Q: The target is a ZP domain-containing protein from Parastrongyloides trichosuri: MFCIFLLLLSSWIEITYARGANSHMIKRVQCHPKFTVAFKAYFTCNGDPFSPDRLDIYQKPAFSVFGKGICRPNVPYTKGSFVNLKYTGEAPSSNYILYLKTTGTCNGKKEVKYNEFDDDDVGCNGRAKKTHDFGIIAFK

The starting binder is a nanobody, numbered sequentially: QLQLVESGGGLVQAGGSMRLSCAASRNIIDLVLGWHRQAPGKQRELVAMIFVSRTDYADSVKGRFTISRDNTKNTVYLQMNSLKVEDTAVYYCAAMDDFEDSAYWGQGTQVTVSS

Structure prediction before any mutation:
Amino acid sequence: MFCIFLLLLSSWIEITYARGANSHMIKRVQCHPKFTVAFKAYFTCNGDPFSPDRLDIYQKPAFSVFGKGICRPNVPYTKGSFVNLKYTGEAPSSNYILYLKTTGTCNGKKEVKYNEFDDDDVGCNGRAKKTHDFGIIAFK
Amino acid sequence: QLQLVESGGGLVQAGGSMRLSCAASRNIIDLVLGWHRQAPGKQRELVAMIFVSRTDYADSVKGRFTISRDNTKNTVYLQMNSLKVEDTAVYYCAAMDDFEDSAYWGQGTQVTVSS
């Protein structure tokens, strides 16, 4: 199953600098054969609550530009502007970074948002180490 | 189809600084972006990368090099500080479009660090 997405992102550069200074100190995920994450988020379209079209887990090889990402599609959730859920999926055999991939249509425009999990969020034994609070994921 | 054009390379003394730029021909917001380098007789190696809000660096440049981007100008940067002779290489801008399954390279810019 292929994940299909369009991405608009315009305001992250300052966060990137701060994370970049620390990113090599964070232990990368090495769960195998399965990983578990738990997270919560609140979704908005121009400040108003809305339900995204789809949630996916996206896995990217650590420290690689050309390493292909693996999409774990259709994270099950009850439609709504708030989610609090747990997901268990298959992990690659290499080091990887996990993202929540949110697809939503806001003002007639389909957008994709990526939000990083921390390496410390991920459990390898069927239980997440903690629930990651992504806060508000805002679409425009 | 994406074109990447590097600029900013040249000759610099050890201990000096240099900023490389990579201009992209279209929006870079969804791309995995990075800088690789290739010294004479060596394999091309990843130096720095950025995707979304996450940046990573090779151990040999950590604390000295900073990758950044300006999405409004479709440009990615590599700020290189405290340069060493061993940083001498051709530096290549790289981009991956995971959606199109497409990889892109710039033509490279020479950085030479003299002692």

A: All structures and binding effects here are computed, not measured, and may be mistaken.

Q: What does A58G do in the binder's CDR2?

A: Predicted binding is essentially unchanged, and the starting design stays. A58 rests against target F63, which glycine only grazes, so that methyl group seems to contribute little.

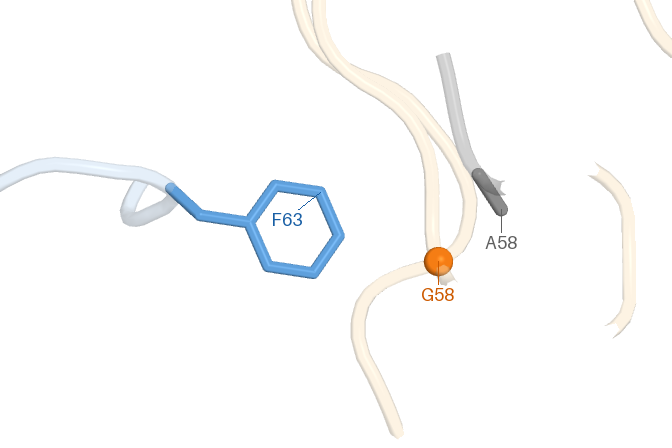
A58G beside target F63, with the old side chain in gray, the new in orange and target residues in blue. Each close-up shows one of several predicted models, with close polar atoms joined by dashes; the text counts only contacts that most of the models share.

Q: What about M49Y+Y57V, also in CDR2?

A: Predicted binding is greatly reduced. M49 lies against target F63 and S64, and Y57 against target H24. The variant cannot be placed reliably, so its contacts are unknown. A rigid tyrosine may fit poorly where methionine can bend, but either swap could be responsible.

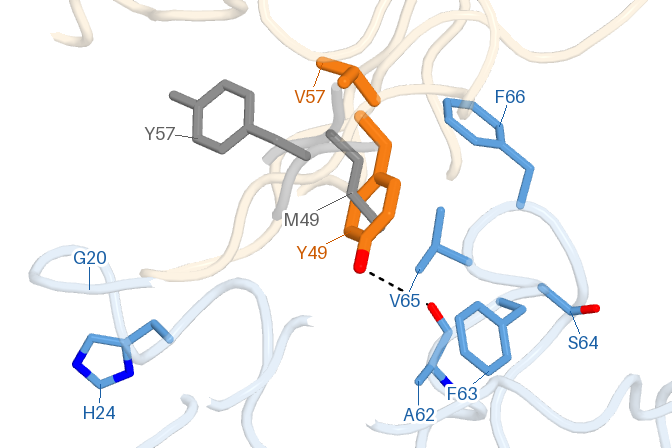
M49Y+Y57V near target H24, F63 and S64.

Q: And D101P in CDR3?

A: It reduces predicted binding. D101 forms a salt bridge with target K68, which proline hardly reaches. The binder also shifts, gaining contacts with target Y114 while framework H36 and L46 leave target V65 and F63. Both the lost charge and the stiffer backbone could contribute.

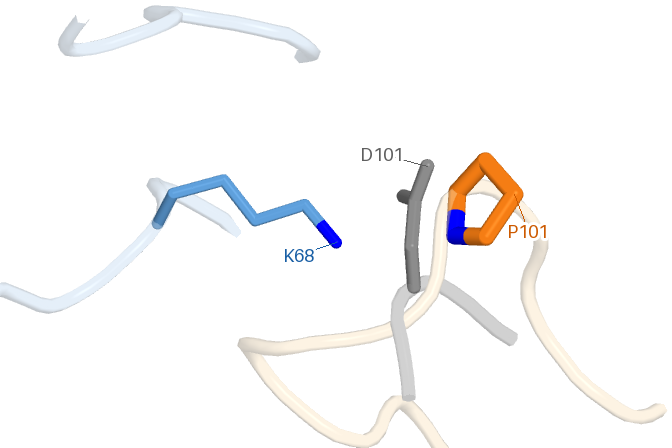
D101P beside target K68, with the old binder laid onto the new pose.

Q: How does M96F+F99H fare in that loop?

A: Predicted binding is improved, making this the best design so far. F96 keeps methionine's contacts with target V65 and F66, where an aromatic ring may fit more snugly. H99 reaches target V112, whereas F99 has no steady partner, and binder V52 gains contact with target E116. Neither swap can be credited alone.

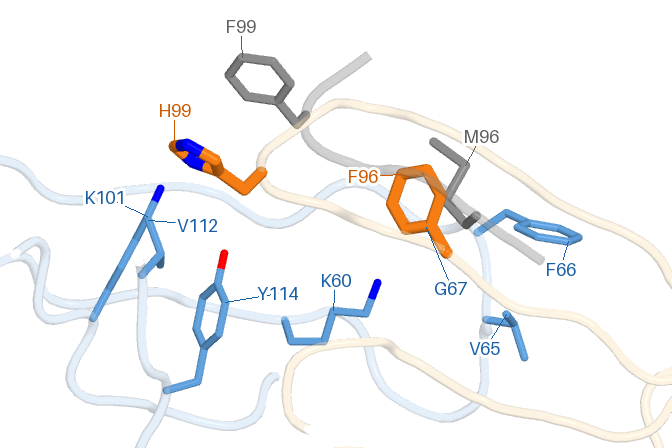
M96F+F99H near target V65, F66 and V112.

Q: With those carried forward, what does D30N do in CDR1?

A: It improves predicted binding and joins the best design so far. Both residues lie against target Y114, but asparagine adds a hydrogen bond to the backbone of target V112, plausibly because its amide can donate one and aspartate cannot. Binder D98 also gains a salt bridge with target K68.

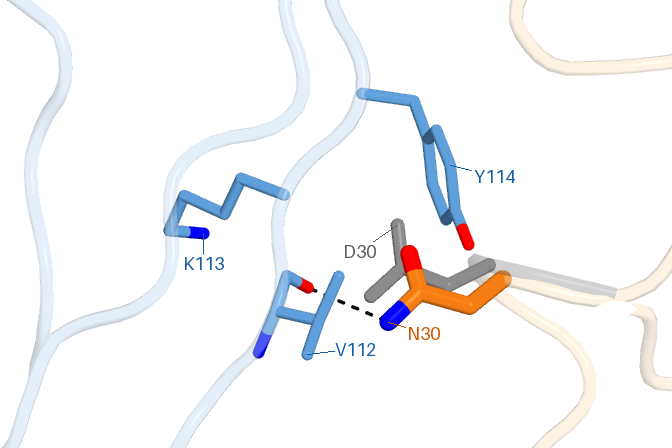
D30N beside target V112, K113 and Y114.

Q: What happens with V52L+D98L?

A: Predicted binding is reduced relative to the best design so far. In CDR2, L52 keeps valine's contacts with target Y99 and Y114 but loses E116. L98 trades aspartate's polar bonds to target Y58, K68 and G69 for packing against Y58 and Y114. Binder S53 also loses a backbone hydrogen bond to target E116, so the larger residue at 52 may disturb CDR2, though its effect isn't isolated.

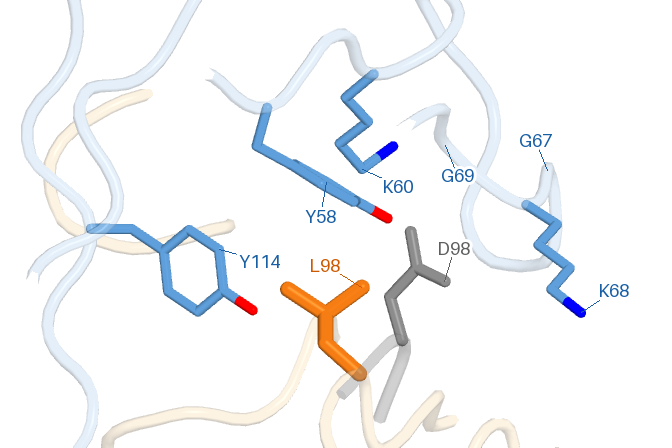
D98L among target Y58, K68, G69 and Y114.

Q: And F51L+S53G in CDR2?

A: This pair sharply reduces predicted binding. F51 sits against target Y58, Y99 and Y114, and S53 hydrogen-bonds to target E116. No dependable pose emerges for the variant. Leucine may fill the tyrosine cluster less well, and glycine may loosen the loop.

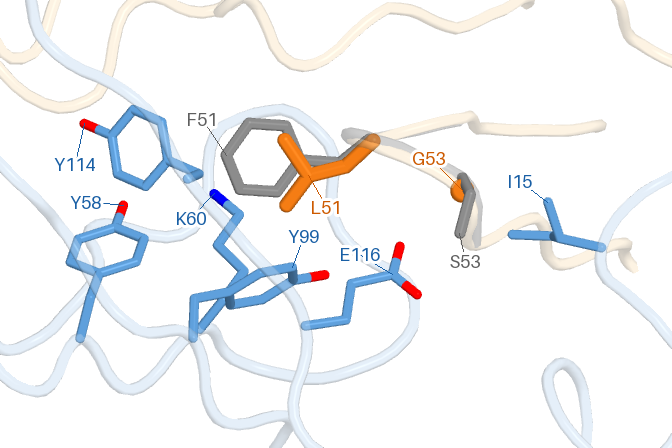
F51L+S53G laid onto the earlier design's pose, near target Y58, Y99, Y114 and E116.

Q: What does V32Y do in CDR1?

A: Predicted binding is greatly reduced. Tyrosine keeps valine's contacts with target K60 and V65 and adds Y58. However, binder F51 loses target Y58, and binder V52 loses target Y99 and Y114. The large ring appears to gain its contact by displacing CDR2.

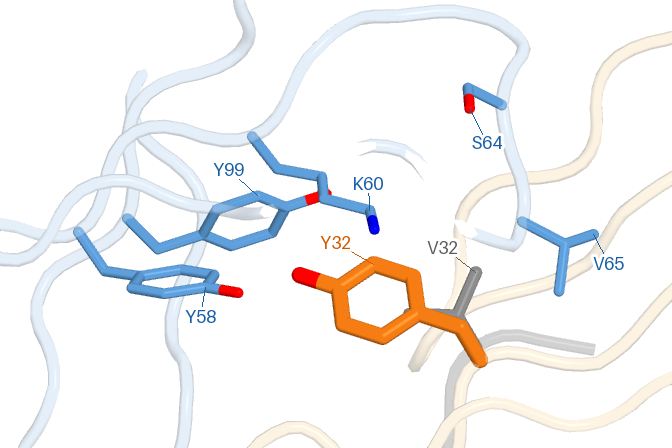
V32Y among target Y58, K60, V65 and Y99.

Q: How about H99T?

A: Predicted binding stays about the same, so H99 remains. Threonine still touches target V112 but lacks histidine's hydrogen bond to target K101, and binder D98 loses its links to target K68. Those polar contacts seem dispensable in this setting.

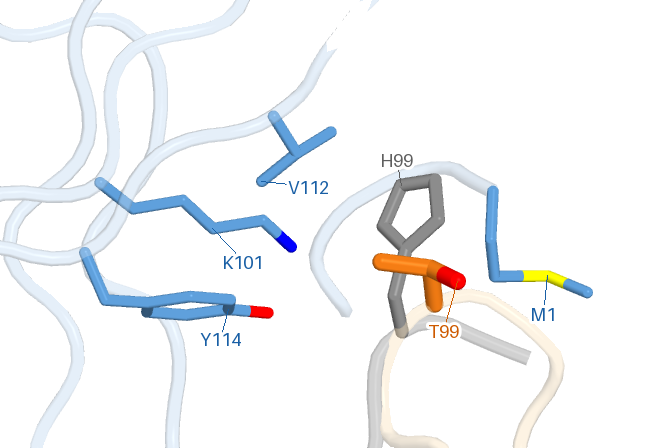
H99T near target K101, V112 and Y114.

Q: What comes of S53G+D56L?

A: Predicted binding is strongly reduced. Glycine gives up serine's hydrogen bonds to target E116. L56 keeps contact with target F63 and adds I26 and A62, but loses aspartate's salt bridge to target R28. The added packing apparently cannot offset the lost polar bonds or a looser loop.

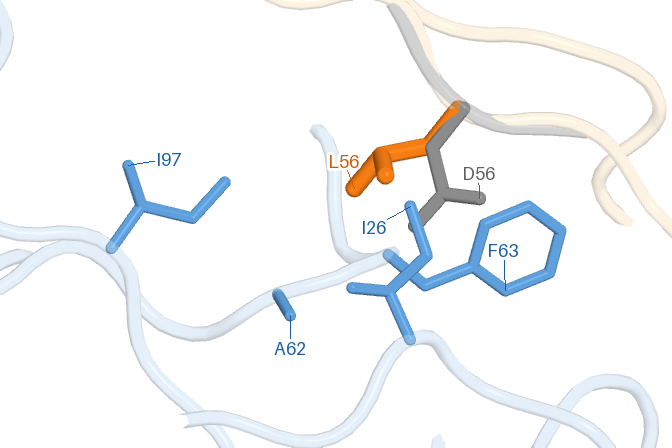
D56L near target I26, A62 and F63, with the old binder laid onto the new pose.

Q: And D98W by itself?

A: It reduces predicted binding. Tryptophan lies against target Y58 alone, without aspartate's bonds to target Y58, K68 and G69, and binder F96 loses contact with K68 too. The bulky ring seems to offer little in return.

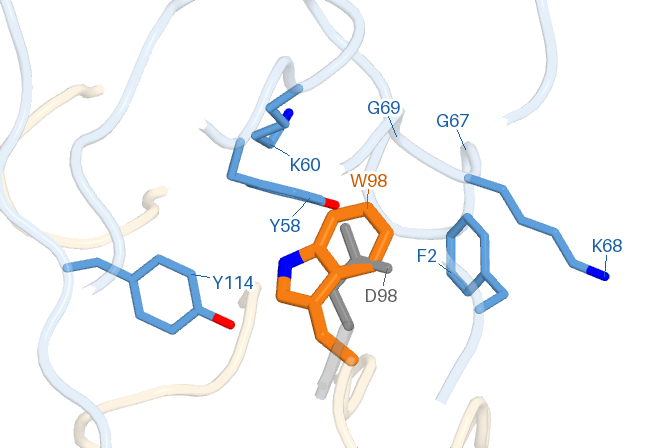
D98W among target Y58, K68 and G69.

Q: What about R54L+F96I?

A: Predicted binding is greatly reduced. In CDR2, R54 touches target I97, forms salt bridges with E116 and D119, and hydrogen-bonds to the F117 backbone. Binder F96 covers target V65, F66 and K68. The variant's placement is too uncertain to read. Leucine cannot complement that acidic patch, but the lost ring at 96 may matter as well.

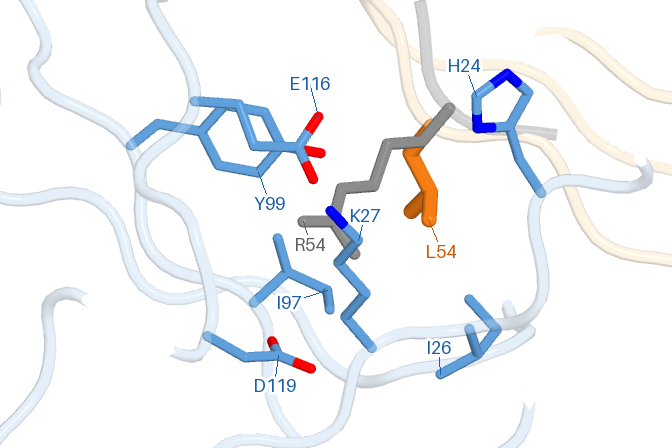
R54L near target I97, E116 and D119.

Q: How does V32M+F96L do?

A: It reduces predicted binding by a wide margin. M32 keeps target K60 but exchanges V65 for Y58. L96 retains target V65 and F66, while both it and binder D98 lose target K68. Crowding at 32 would agree with V32Y, although this design doesn't separate the swaps.

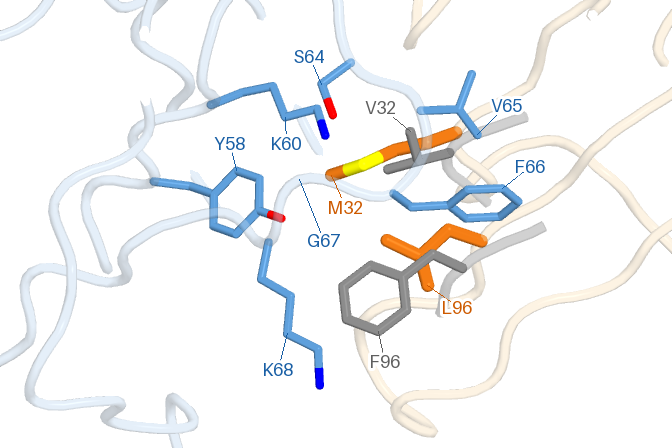
V32M+F96L among target Y58, K60, V65, F66 and K68.

Q: What happens with D98L+H99E?

A: Predicted binding is improved, and this becomes the best design so far. L98 again replaces aspartate's polar bonds with packing against target Y58 and Y114. E99 keeps target V112, turns histidine's hydrogen bond with K101 into a salt bridge, touches F2 and hydrogen-bonds to Y114. Since D98L fares differently alongside V52L, its partner swap appears to matter, but neither change here is tested alone.

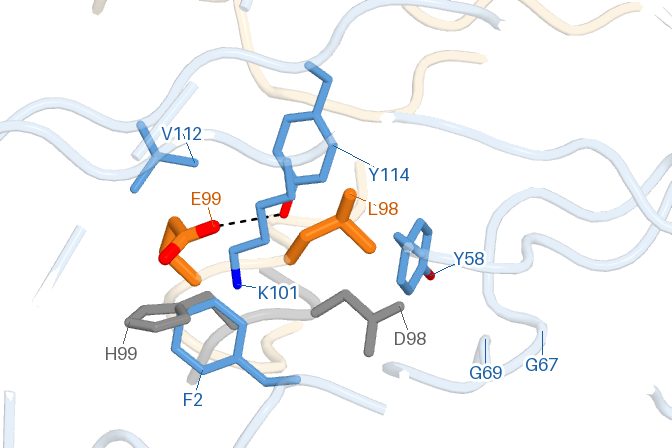
D98L+H99E among target F2, Y58, K101, V112 and Y114.

Q: From there, what does M49S+S53E do?

A: Predicted binding is roughly unchanged, and neither swap is kept. S49 only brushes target F63 and S64, where methionine packs. E53 has no lasting contact in place of serine's bonds to target E116, and binder R54 loses hydrogen bonds to target E116 and F117. The contacts don't explain why this costs so little, but they caution against blaming the S53G results on lost hydrogen bonds alone.

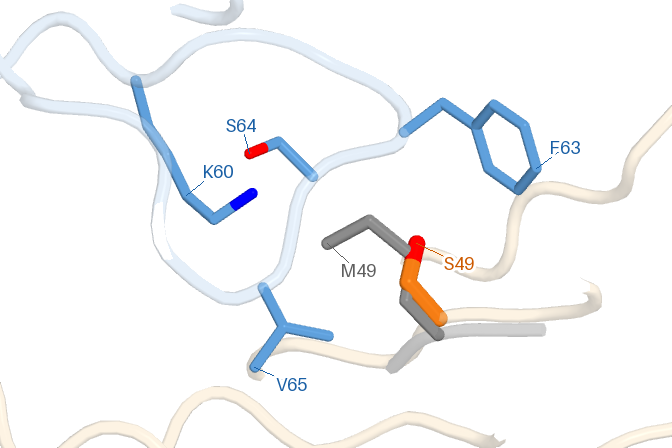
M49S beside target F63, S64 and V65.

Q: And F96R+E99F?

A: That pair reduces predicted binding. R96 still lies against target V65 and F66 and adds a hydrogen bond to the G67 backbone. F99 merely skims target V112, giving up glutamate's links to target F2, K101 and Y114. Those losses, or a charge placed on a hydrophobic patch, could account for it.

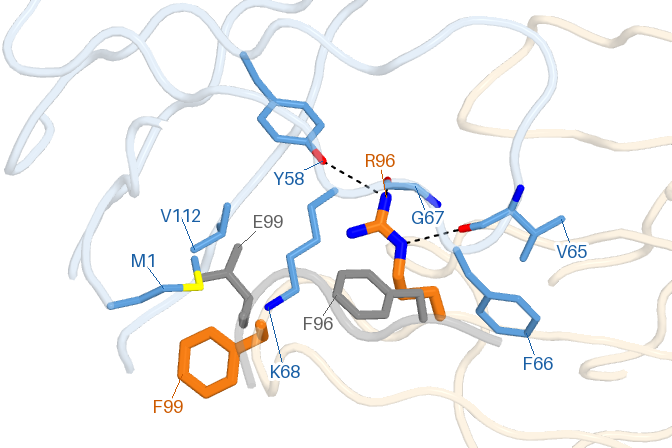
F96R+E99F near target V65, F66, G67 and V112.

Q: What does A103P do in CDR3?

A: It leaves predicted binding about where it is, so alanine stays. Both residues rest against target F66, suggesting that proline fits without adding anything useful.

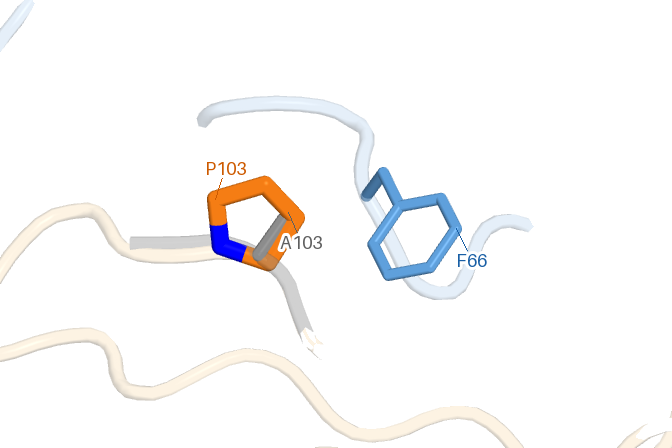
A103P beside target F66.

Q: How about G34L+L98W?

A: Predicted binding is severely reduced. G34 in CDR1 just reaches target V65, and L98 sits against target Y58 and Y114. The variant has no trustworthy pose. Both swaps add bulk, so crowding is plausible at either site.

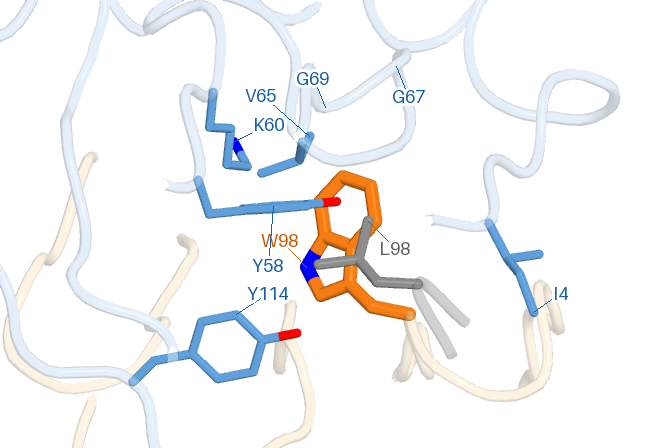
L98W among target Y58, K60, V65 and Y114.

Q: Which design is best overall?

A: The one carrying D30N+M96F+D98L+F99E, with position 99 reached by way of histidine. Its predicted binding is greatly improved over the start, and its interface is modelled with confidence: QLQLVESGGGLVQAGGSMRLSCAASRNIINLVLGWHRQAPGKQRELVAMIFVSRTDYADSVKGRFTISRDNTKNTVYLQMNSLKVEDTAVYYCAAFDLEEDSAYWGQGTQVTVSS

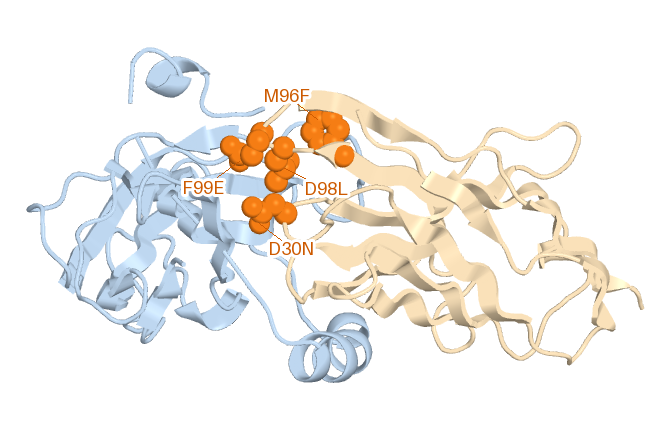
The whole final complex, with the target in pale blue, the binder in pale orange and side chains that differ from the start as orange spheres.

Q: What does this target want from a binder?

A: The predictions favor hydrophobic cover on two patches. The target loop from F63 to F66 is met by binder H36, L46, M49, F96 and W105, with phenylalanine the favored choice at 96, though only assessed in pairs. The target's strand tyrosines Y58, Y99 and Y114 take aromatic F51 and aliphatic V52 and L98.

Around these patches, they favor matched polar groups. A neutral amide at binder position 30, bonding to the backbone of target V112, is the one gain isolated to a single swap. Acidic binder residues at 56, 99 and 101 meet target R28, K101 and K68 respectively, while binder R54 faces target E116 and D119.

Binder positions 58 and 103 tolerate the swaps tried, as do 49 and 53 in M49S+S53E. The predictions argue against a large residue at 32, tryptophan at 98 and proline at 101. On the weaker evidence of paired swaps, they also discourage extra bulk at 34, 49 or 52, glycine at 53, and leucine in place of the ring at 51 or the charges at 54 and 56.